We start with a nanobody that sits against its target, a DUF2442 domain-containing protein from Gammaproteobacteria, mainly through its CDR3 loop.

The target: MKLVDFKHQQNYLFSLTFENGECKVVDLQHLLEKHLDVADLSSARLDKDWGCLEFKDGMVDIEPKTLYRYANKETNQLPATASSHPIVVSQTAR

The starting design: EVQLVESGGGLVQAGESLRLSCAASGSGINVDWMGWYRQPPGKQREGVAAIDSGGRLEYAESVKGRFAISKANAKNTVYLQMNSLRPEDTAVYYCKVEDLEIGYWGQGTQVTVSS

In silico complex, binder last:
Amino acid sequence: MKLVDFKHQQNYLFSLTFENGECKVVDLQHLLEKHLDVADLSSARLDKDWGCLEFKDGMVDIEPKTLYRYANKETNQLPATASSHPIVVSQTAR
Amino acid sequence: EVQLVESGGGLVQAGESLRLSCAASGSGINVDWMGWYRQPPGKQREGVAAIDSGGRLEYAESVKGRFAISKANAKNTVYLQMNSLRPEDTAVYYCKVEDLEIGYWGQGTQVTVSS
């Protein structure tokens, strides 16, 4: 489920729009706070080919399936699937 | 904040070997997995090899038997040994690590294989 648009609202709040038409305001603090300061969030950009949310000129990214999970739970949950991003020959994972 | 430093790229002839290194610095973090991607000229970035925290390995079919990924946990460093290099292996090679669902990328190192 690719991200097709976003808007950084304030602090760690993002409006996320996905390719299936869902649009949700999501608090990404629990996901991002250990990795990015609030000042870094102004660097947010969309990779339209991969549907990733990127920061710091693409040096940091979040895969669309992670974003979709956070958007659909409305509360942050820390999954146990640390190896959910294996290498894929196709370009669909990244 | 995690920073990745790639090294080991260069120009080699077909059939030769090259070893890439990627050191993660600026943190005492445990990474969930580390891996290598590459972007050939005019093509999309593609996955090459990965190793997770438990030592599980994954390879793209095009590099199986020729490339070997390994890591030095005490240094937060991942290596890519590239043997029997071919011109089609020419690409910018990027290191990626995942720490708590966040991906970090290196700046890339050029590997050029001449025939």

Numbering runs sequentially along each chain, without an antibody scheme. Binder Gly103 and Trp105 pair backbone to backbone with a target strand at Asp61 and Met59, while their neighbours reach the target's helices around His35 and Arg69. CDR1 and CDR2 meet the target's tail, near His85 and Ile87. Every structure and outcome here is a computer prediction, with no laboratory measurement behind it. Each design modifies the current lead, the best one so far.

## Design 1: p.Gly103Glu

Binder Gly103 makes a backbone hydrogen bond with target Asp61. After p.Gly103Glu, the binder is predicted to bind far more loosely. No reliable pose emerges, perhaps because target Asp61 and Glu63 repel the new acid.

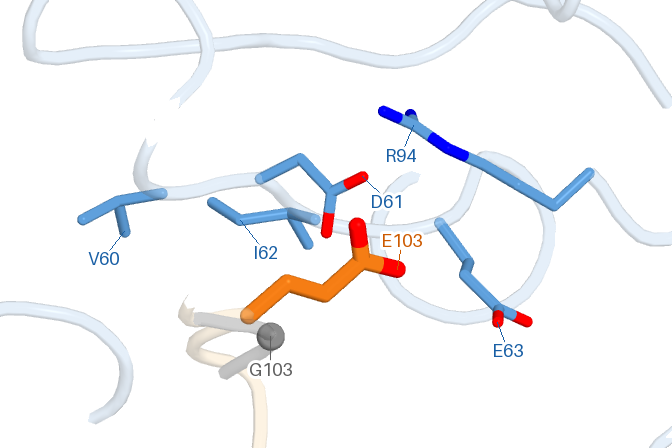
Here p.Gly103Glu is overlaid on the earlier pose near target Asp61 and Glu63, with the old residue gray, the new orange and the target blue. Only one of the repeated predictions is pictured each time, with dashes for its possible hydrogen bonds; a bond that most other predictions lack is treated as absent in the text.

## Design 2: p.Asp52Phe

Asp52, in CDR2, has no stable partner. When p.Asp52Phe is applied, binding is expected to stay about the same. The ring rests on target Ser84 and Pro86, but binder Glu98 loses its hydrogen bond to target His85, possibly cancelling any gain.

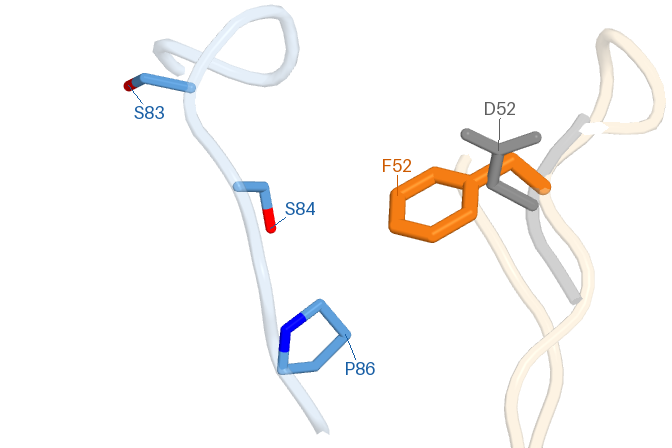
We see p.Asp52Phe beside target Ser84 and Pro86.

## Design 3: p.Ile102Asp

Binder Ile102 nestles among target Leu31, His35 and Ile62. As a result of p.Ile102Asp, predicted affinity decreases sharply. The binder cannot be placed with confidence; burying a charge in this greasy patch is probably costly.

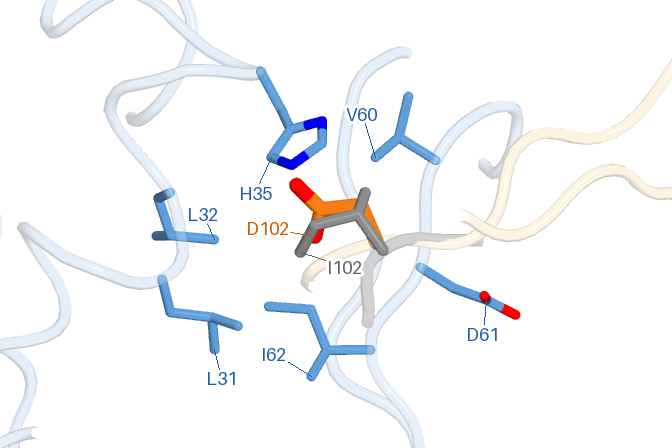
The earlier pose carries an overlay of p.Ile102Asp, near target Leu31, His35 and Ile62.

## Design 4: p.Glu98Leu + p.Leu100Glu

In CDR3, Glu98 hydrogen-bonds to target His85, and Leu100 grazes target Leu31 and His35. After both mutations, the binder is predicted to bind much more tightly, and this becomes the current lead. Leu98 has no lasting contact, while Glu100 forms a salt bridge with target Lys34 and a hydrogen bond with His35. That pairing is a plausible cause, though either mutation could contribute.

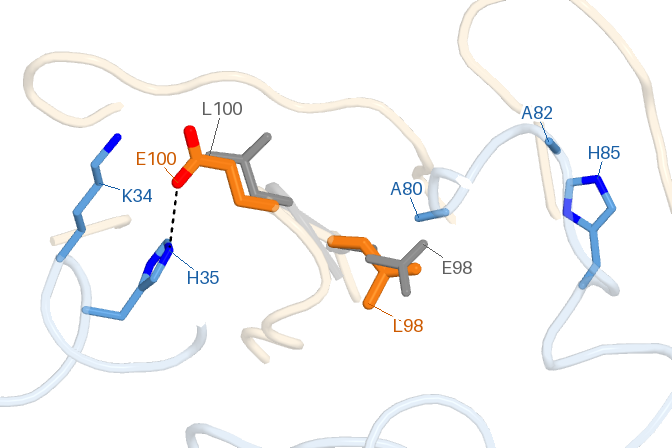
Target Lys34, His35 and His85 appear with p.Glu98Leu + p.Leu100Glu.

## Design 5: p.Arg56Gln + p.Glu101Ile

Arg56, in CDR2, has no regular contact; binder Glu101 lies against target Thr66 and pairs with Arg69. When these mutations are applied, binding is expected to weaken greatly. Gln56 stays unengaged, and Ile101 touches target Leu31 and Thr66. That packing probably cannot replace the salt bridge.

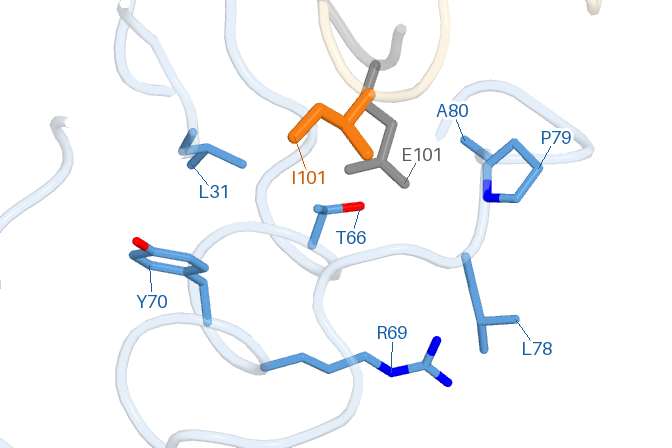
This view shows p.Glu101Ile with target Leu31, Thr66 and Arg69.

## Design 6: p.Ser53Gln + p.Lys96Phe

Ser53, in CDR2, is unengaged, while binder Lys96 bridges target Asp61 and Glu63. With this pair, computed affinity decreases. Gln53 finds no partner and Phe96 only brushes Asp61, so losing a positive charge beside two acids may explain the drop.

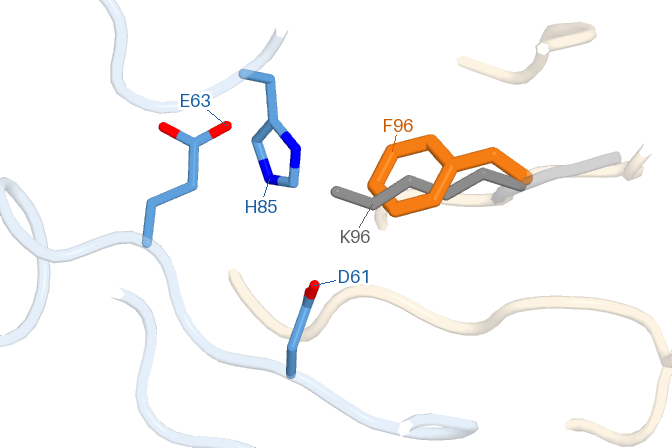
Here is p.Lys96Phe near target Asp61 and Glu63.

## Design 7: p.Trp33Glu + p.Gly103Asn

Trp33, in CDR1, leans on target His85 and Ile87; binder Gly103 offers only its backbone bond. After these mutations, the binder is predicted to bind more tightly, and we carry both forward.

Glu33 has no persistent contact, and binder Lys96 loses its bridge to target Asp61. Asn103, however, keeps the backbone bond and adds hydrogen bonds to target Asp61 and Glu63. A neutral amide can donate to acids that would repel glutamate, although we cannot separate the two mutations' effects.

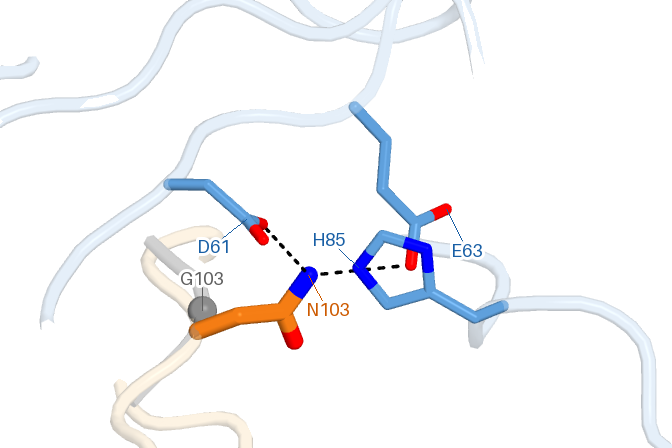
We see p.Gly103Asn with target Asp61, Glu63 and His85.

## Design 8: p.Ala50Gly + p.Leu98Ala + p.Tyr104Gln

On the binder, Ala50 skims target Ile87, Leu98 is unengaged, and Tyr104 lies against target His35 and Val60, hydrogen-bonding to the histidine. When all three are replaced, modelled binding weakens greatly. The pose moves, and Gln104 makes only glancing contacts, while positions 50 and 98 gain nothing. Losing the aromatic ring is the likeliest of three suspects.

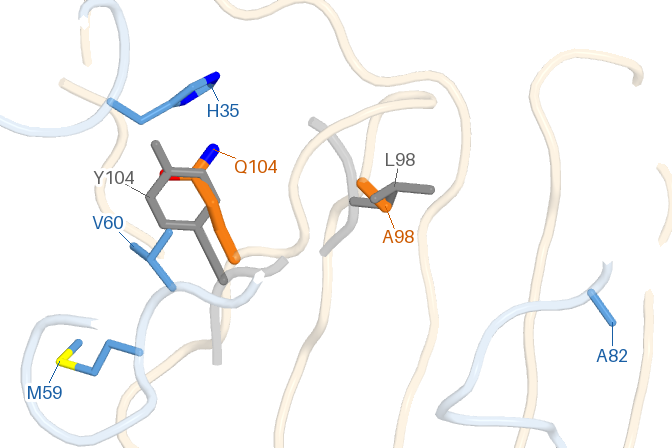
Target His35, Val60 and Ala82 appear with p.Leu98Ala + p.Tyr104Gln.

## Design 9: p.Tyr104Phe

Binder Tyr104 offers target His35 both a ring and a hydrogen bond. With p.Tyr104Phe, predicted affinity holds, and the current lead stays. Phenylalanine still covers target His35 and Val60, suggesting that the hydroxyl is dispensable.

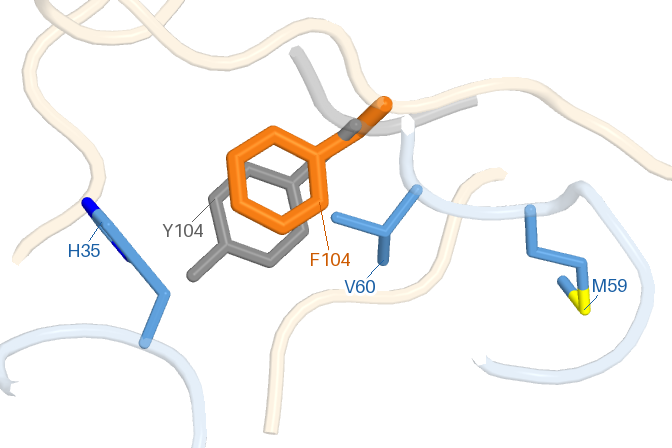
This is p.Tyr104Phe beside target His35 and Val60.

## Design 10: p.Tyr59Ser

Tyr59, in CDR2, just reaches target Ile87. After p.Tyr59Ser, the binder is expected to bind as before. Serine grazes target Ile87 and Val88, so this position seems peripheral.

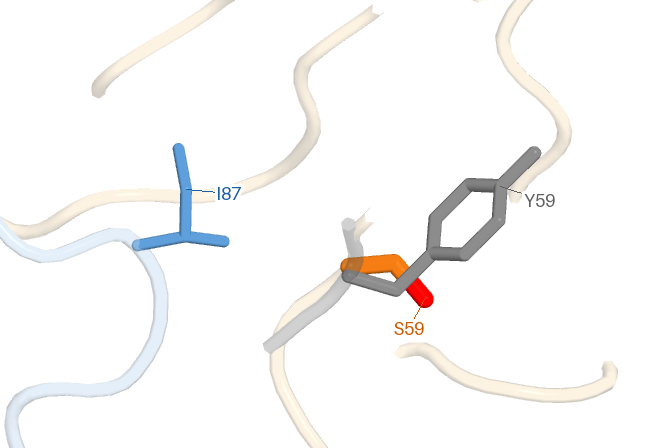
Target Ile87 is drawn with p.Tyr59Ser.

## Design 11: p.Glu101Ser

Binder Glu101 touches target Thr66 and pairs with Arg69. When p.Glu101Ser is applied, binding is predicted to weaken. Serine hydrogen-bonds to Thr66 and, backbone to backbone, to target Glu63, but these bonds apparently do not repay the lost charge pair.

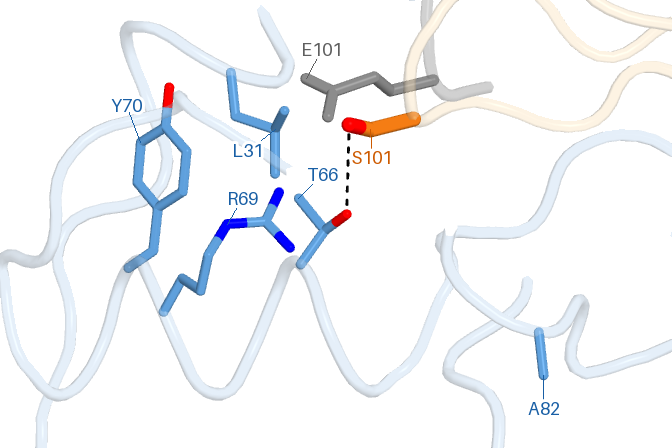
Here is p.Glu101Ser near target Thr66 and Arg69.

## Design 12: p.Asp99Trp

Asp99, in CDR3, hardly meets target His35. As a result of p.Asp99Trp, modelled affinity increases, and this becomes the current lead. Tryptophan settles against His35, while binder Glu100 recovers bonds to target Lys34 and His35 that had dropped out. The broad ring may both cover the helix and steady its neighbour.

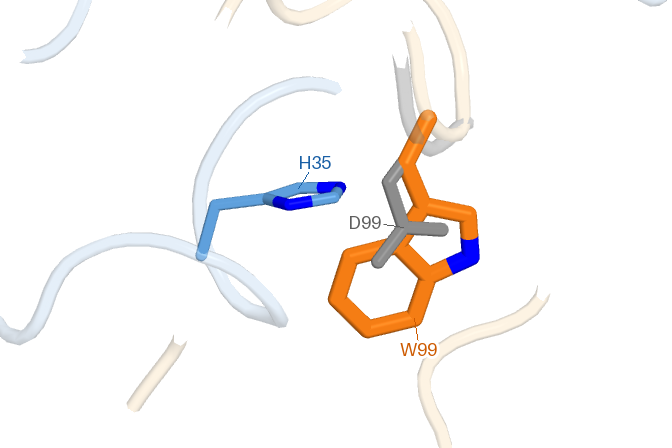
We see p.Asp99Trp beside target His35.

## Design 13: p.Glu58Ser + p.Glu100Gly + p.Tyr104Arg

On the binder, Glu58 now lacks a firm contact, Glu100 holds target Lys34 and His35, and Tyr104 covers target His35 and Val60. After these mutations, the binder is predicted to bind far more loosely. Ser58 brushes target Ile87, Gly100 loses the salt bridge, and Arg104 retains only Val60. The two CDR3 changes probably loosen the modelled hold on the helix.

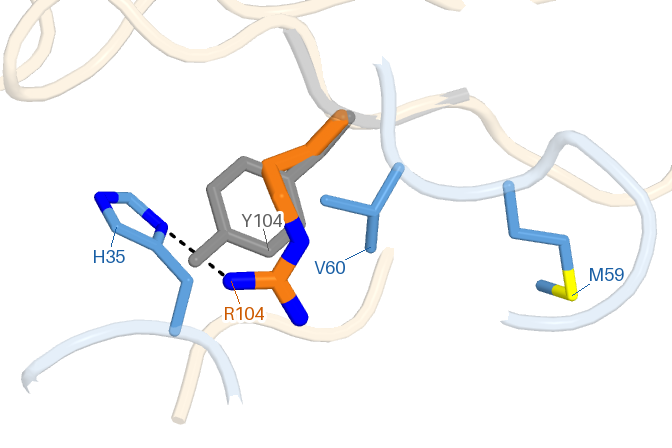
This view shows p.Tyr104Arg with target His35 and Val60.

## Design 14: p.Glu33Gln + p.Asn103Tyr

Binder Glu33 is unengaged, while Asn103 bonds to target Asp61 and Glu63. When both mutations are applied, binding is expected to weaken markedly. Gln33 finds no partner. Tyr103 keeps the backbone bond and leans on Glu63, but the side-chain hydrogen bonds vanish and the binder shifts, suggesting that the ring is too bulky.

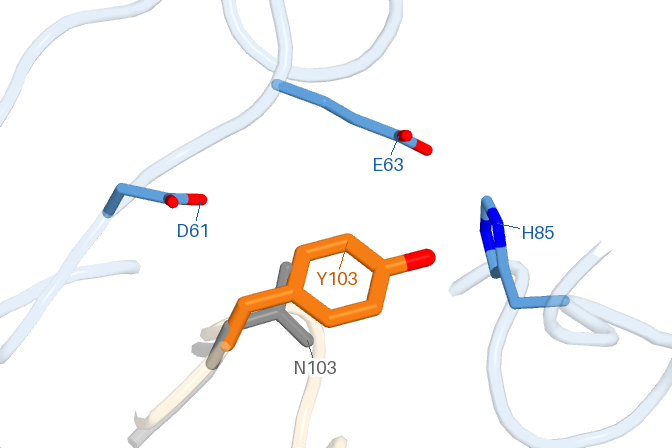
Target Asp61 and Glu63 appear with p.Asn103Tyr.

## Design 15: p.Glu58Ser + p.Ile102Gly

Binder Glu58 has no fixed partner, and Ile102 sits among target Leu31, His35 and Ile62. With this pair, expected affinity holds, so the current lead stays. Both new residues make only faint contacts, while binder Lys96 gains a hydrogen bond to target Ser84. Such adjustments may compensate, and aspartate's earlier penalty at 102 probably reflects charge more than lost packing.

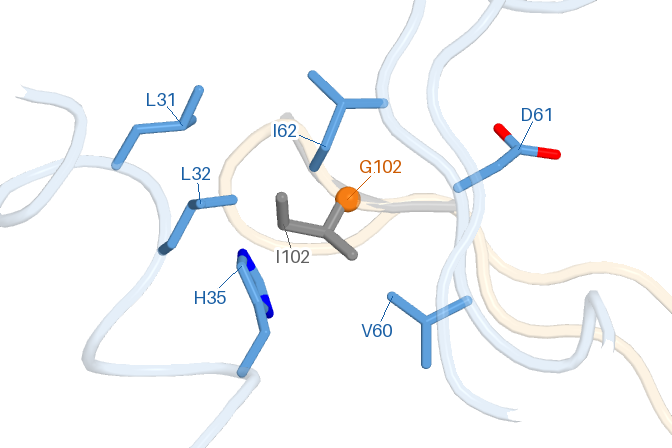
Here is p.Ile102Gly among target Leu31, His35 and Ile62.

## Design 16: p.Glu58Trp

Again we change the unengaged Glu58 of CDR2. After p.Glu58Trp, the binder is predicted to bind as before. The ring lies on target Ile87 and Val88, but extra contact with the tail seems to buy little.

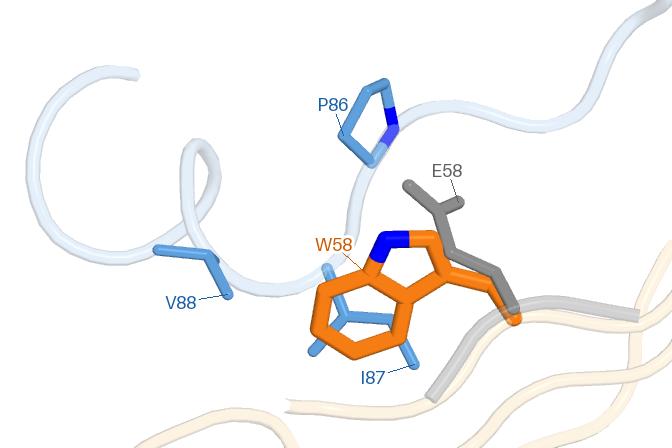
We see p.Glu58Trp near target Ile87 and Val88.

## Design 17: p.Glu101Asp + p.Tyr104Gln

Binder Glu101 engages target Leu31, Thr66, Arg69 and Tyr70, and binder Tyr104 covers target His35 and Val60. When these mutations are applied, binding is expected to weaken. In a shifted pose, Asp101 keeps the bonds to Arg69 and Tyr70, while Gln104 hydrogen-bonds to His35 without packing. This points toward the missing ring, though the shorter acid may contribute.

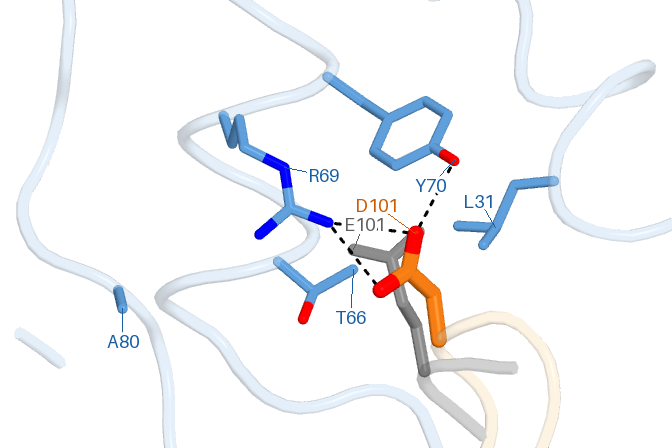
This is p.Glu101Asp with target Thr66, Arg69 and Tyr70.

## Design 18: p.Val31Pro + p.Asp52Thr + p.Glu58Asp

Val31 in CDR1 and Asp52 and Glu58 in CDR2 all lack consistent target contacts. As a result of the three mutations, predicted affinity increases, and we keep them. The new residues are equally unengaged, so the contacts do not explain the gain.

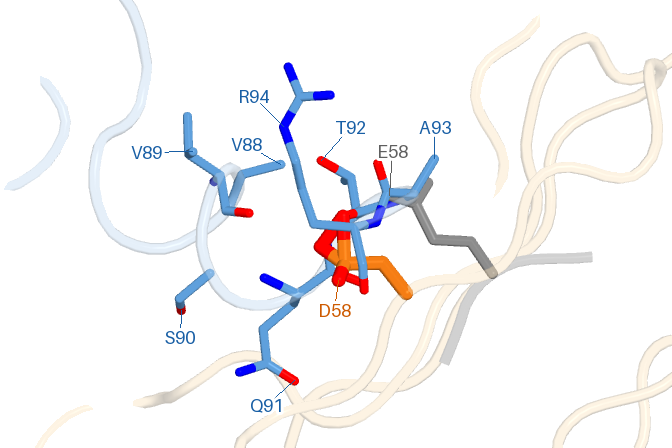
Target residues Val88 through Arg94 appear with p.Glu58Asp.

## What this target asks for

Design 18 is the best overall, with a confidently modelled interface and much stronger predicted binding than the start. It carries p.Val31Pro + p.Trp33Glu + p.Asp52Thr + p.Glu58Asp + p.Glu98Leu + p.Asp99Trp + p.Leu100Glu + p.Gly103Asn.

Its sequence: EVQLVESGGGLVQAGESLRLSCAASGSGINPDEMGWYRQPPGKQREGVAAITSGGRLDYAESVKGRFAISKANAKNTVYLQMNSLRPEDTAVYYCKVLWEEINYWGQGTQVTVSS

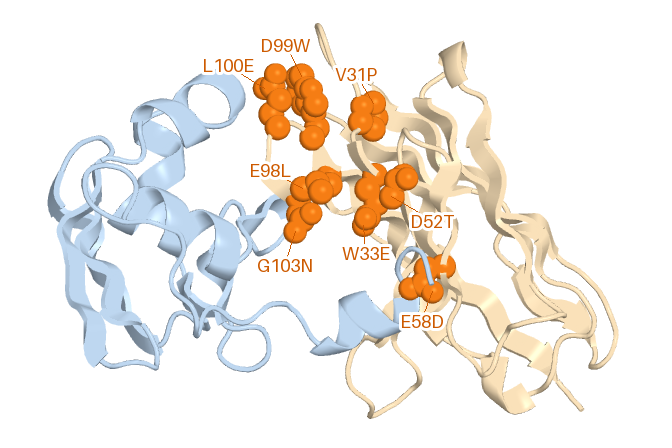
The whole complex shows the target in pale blue and the binder in pale orange, with mutated side chains as orange spheres.

The predictions favor an interface carried by binder residues 99 to 105, with the backbones of 103 and 105 paired to the target strand. Around target Lys34 and His35, they favor tryptophan at 99, glutamate at 100, and tyrosine or phenylalanine at 104. They also favor an acid at 101, facing target Arg69, and a compact hydrogen-bond donor such as asparagine at 103, facing target Asp61 and Glu63. Lysine at 96 seems worth keeping, although the preferences at 96, 100 and 103 rest largely on combined mutations.

They argue against acids at 102 or 103, uncharged replacements at 101, and probably a bulky ring at 103 or the loss of the ring at 104. Position 102 accepts isoleucine and apparently glycine, while adding aromatic rings against the target's tail brings no predicted benefit.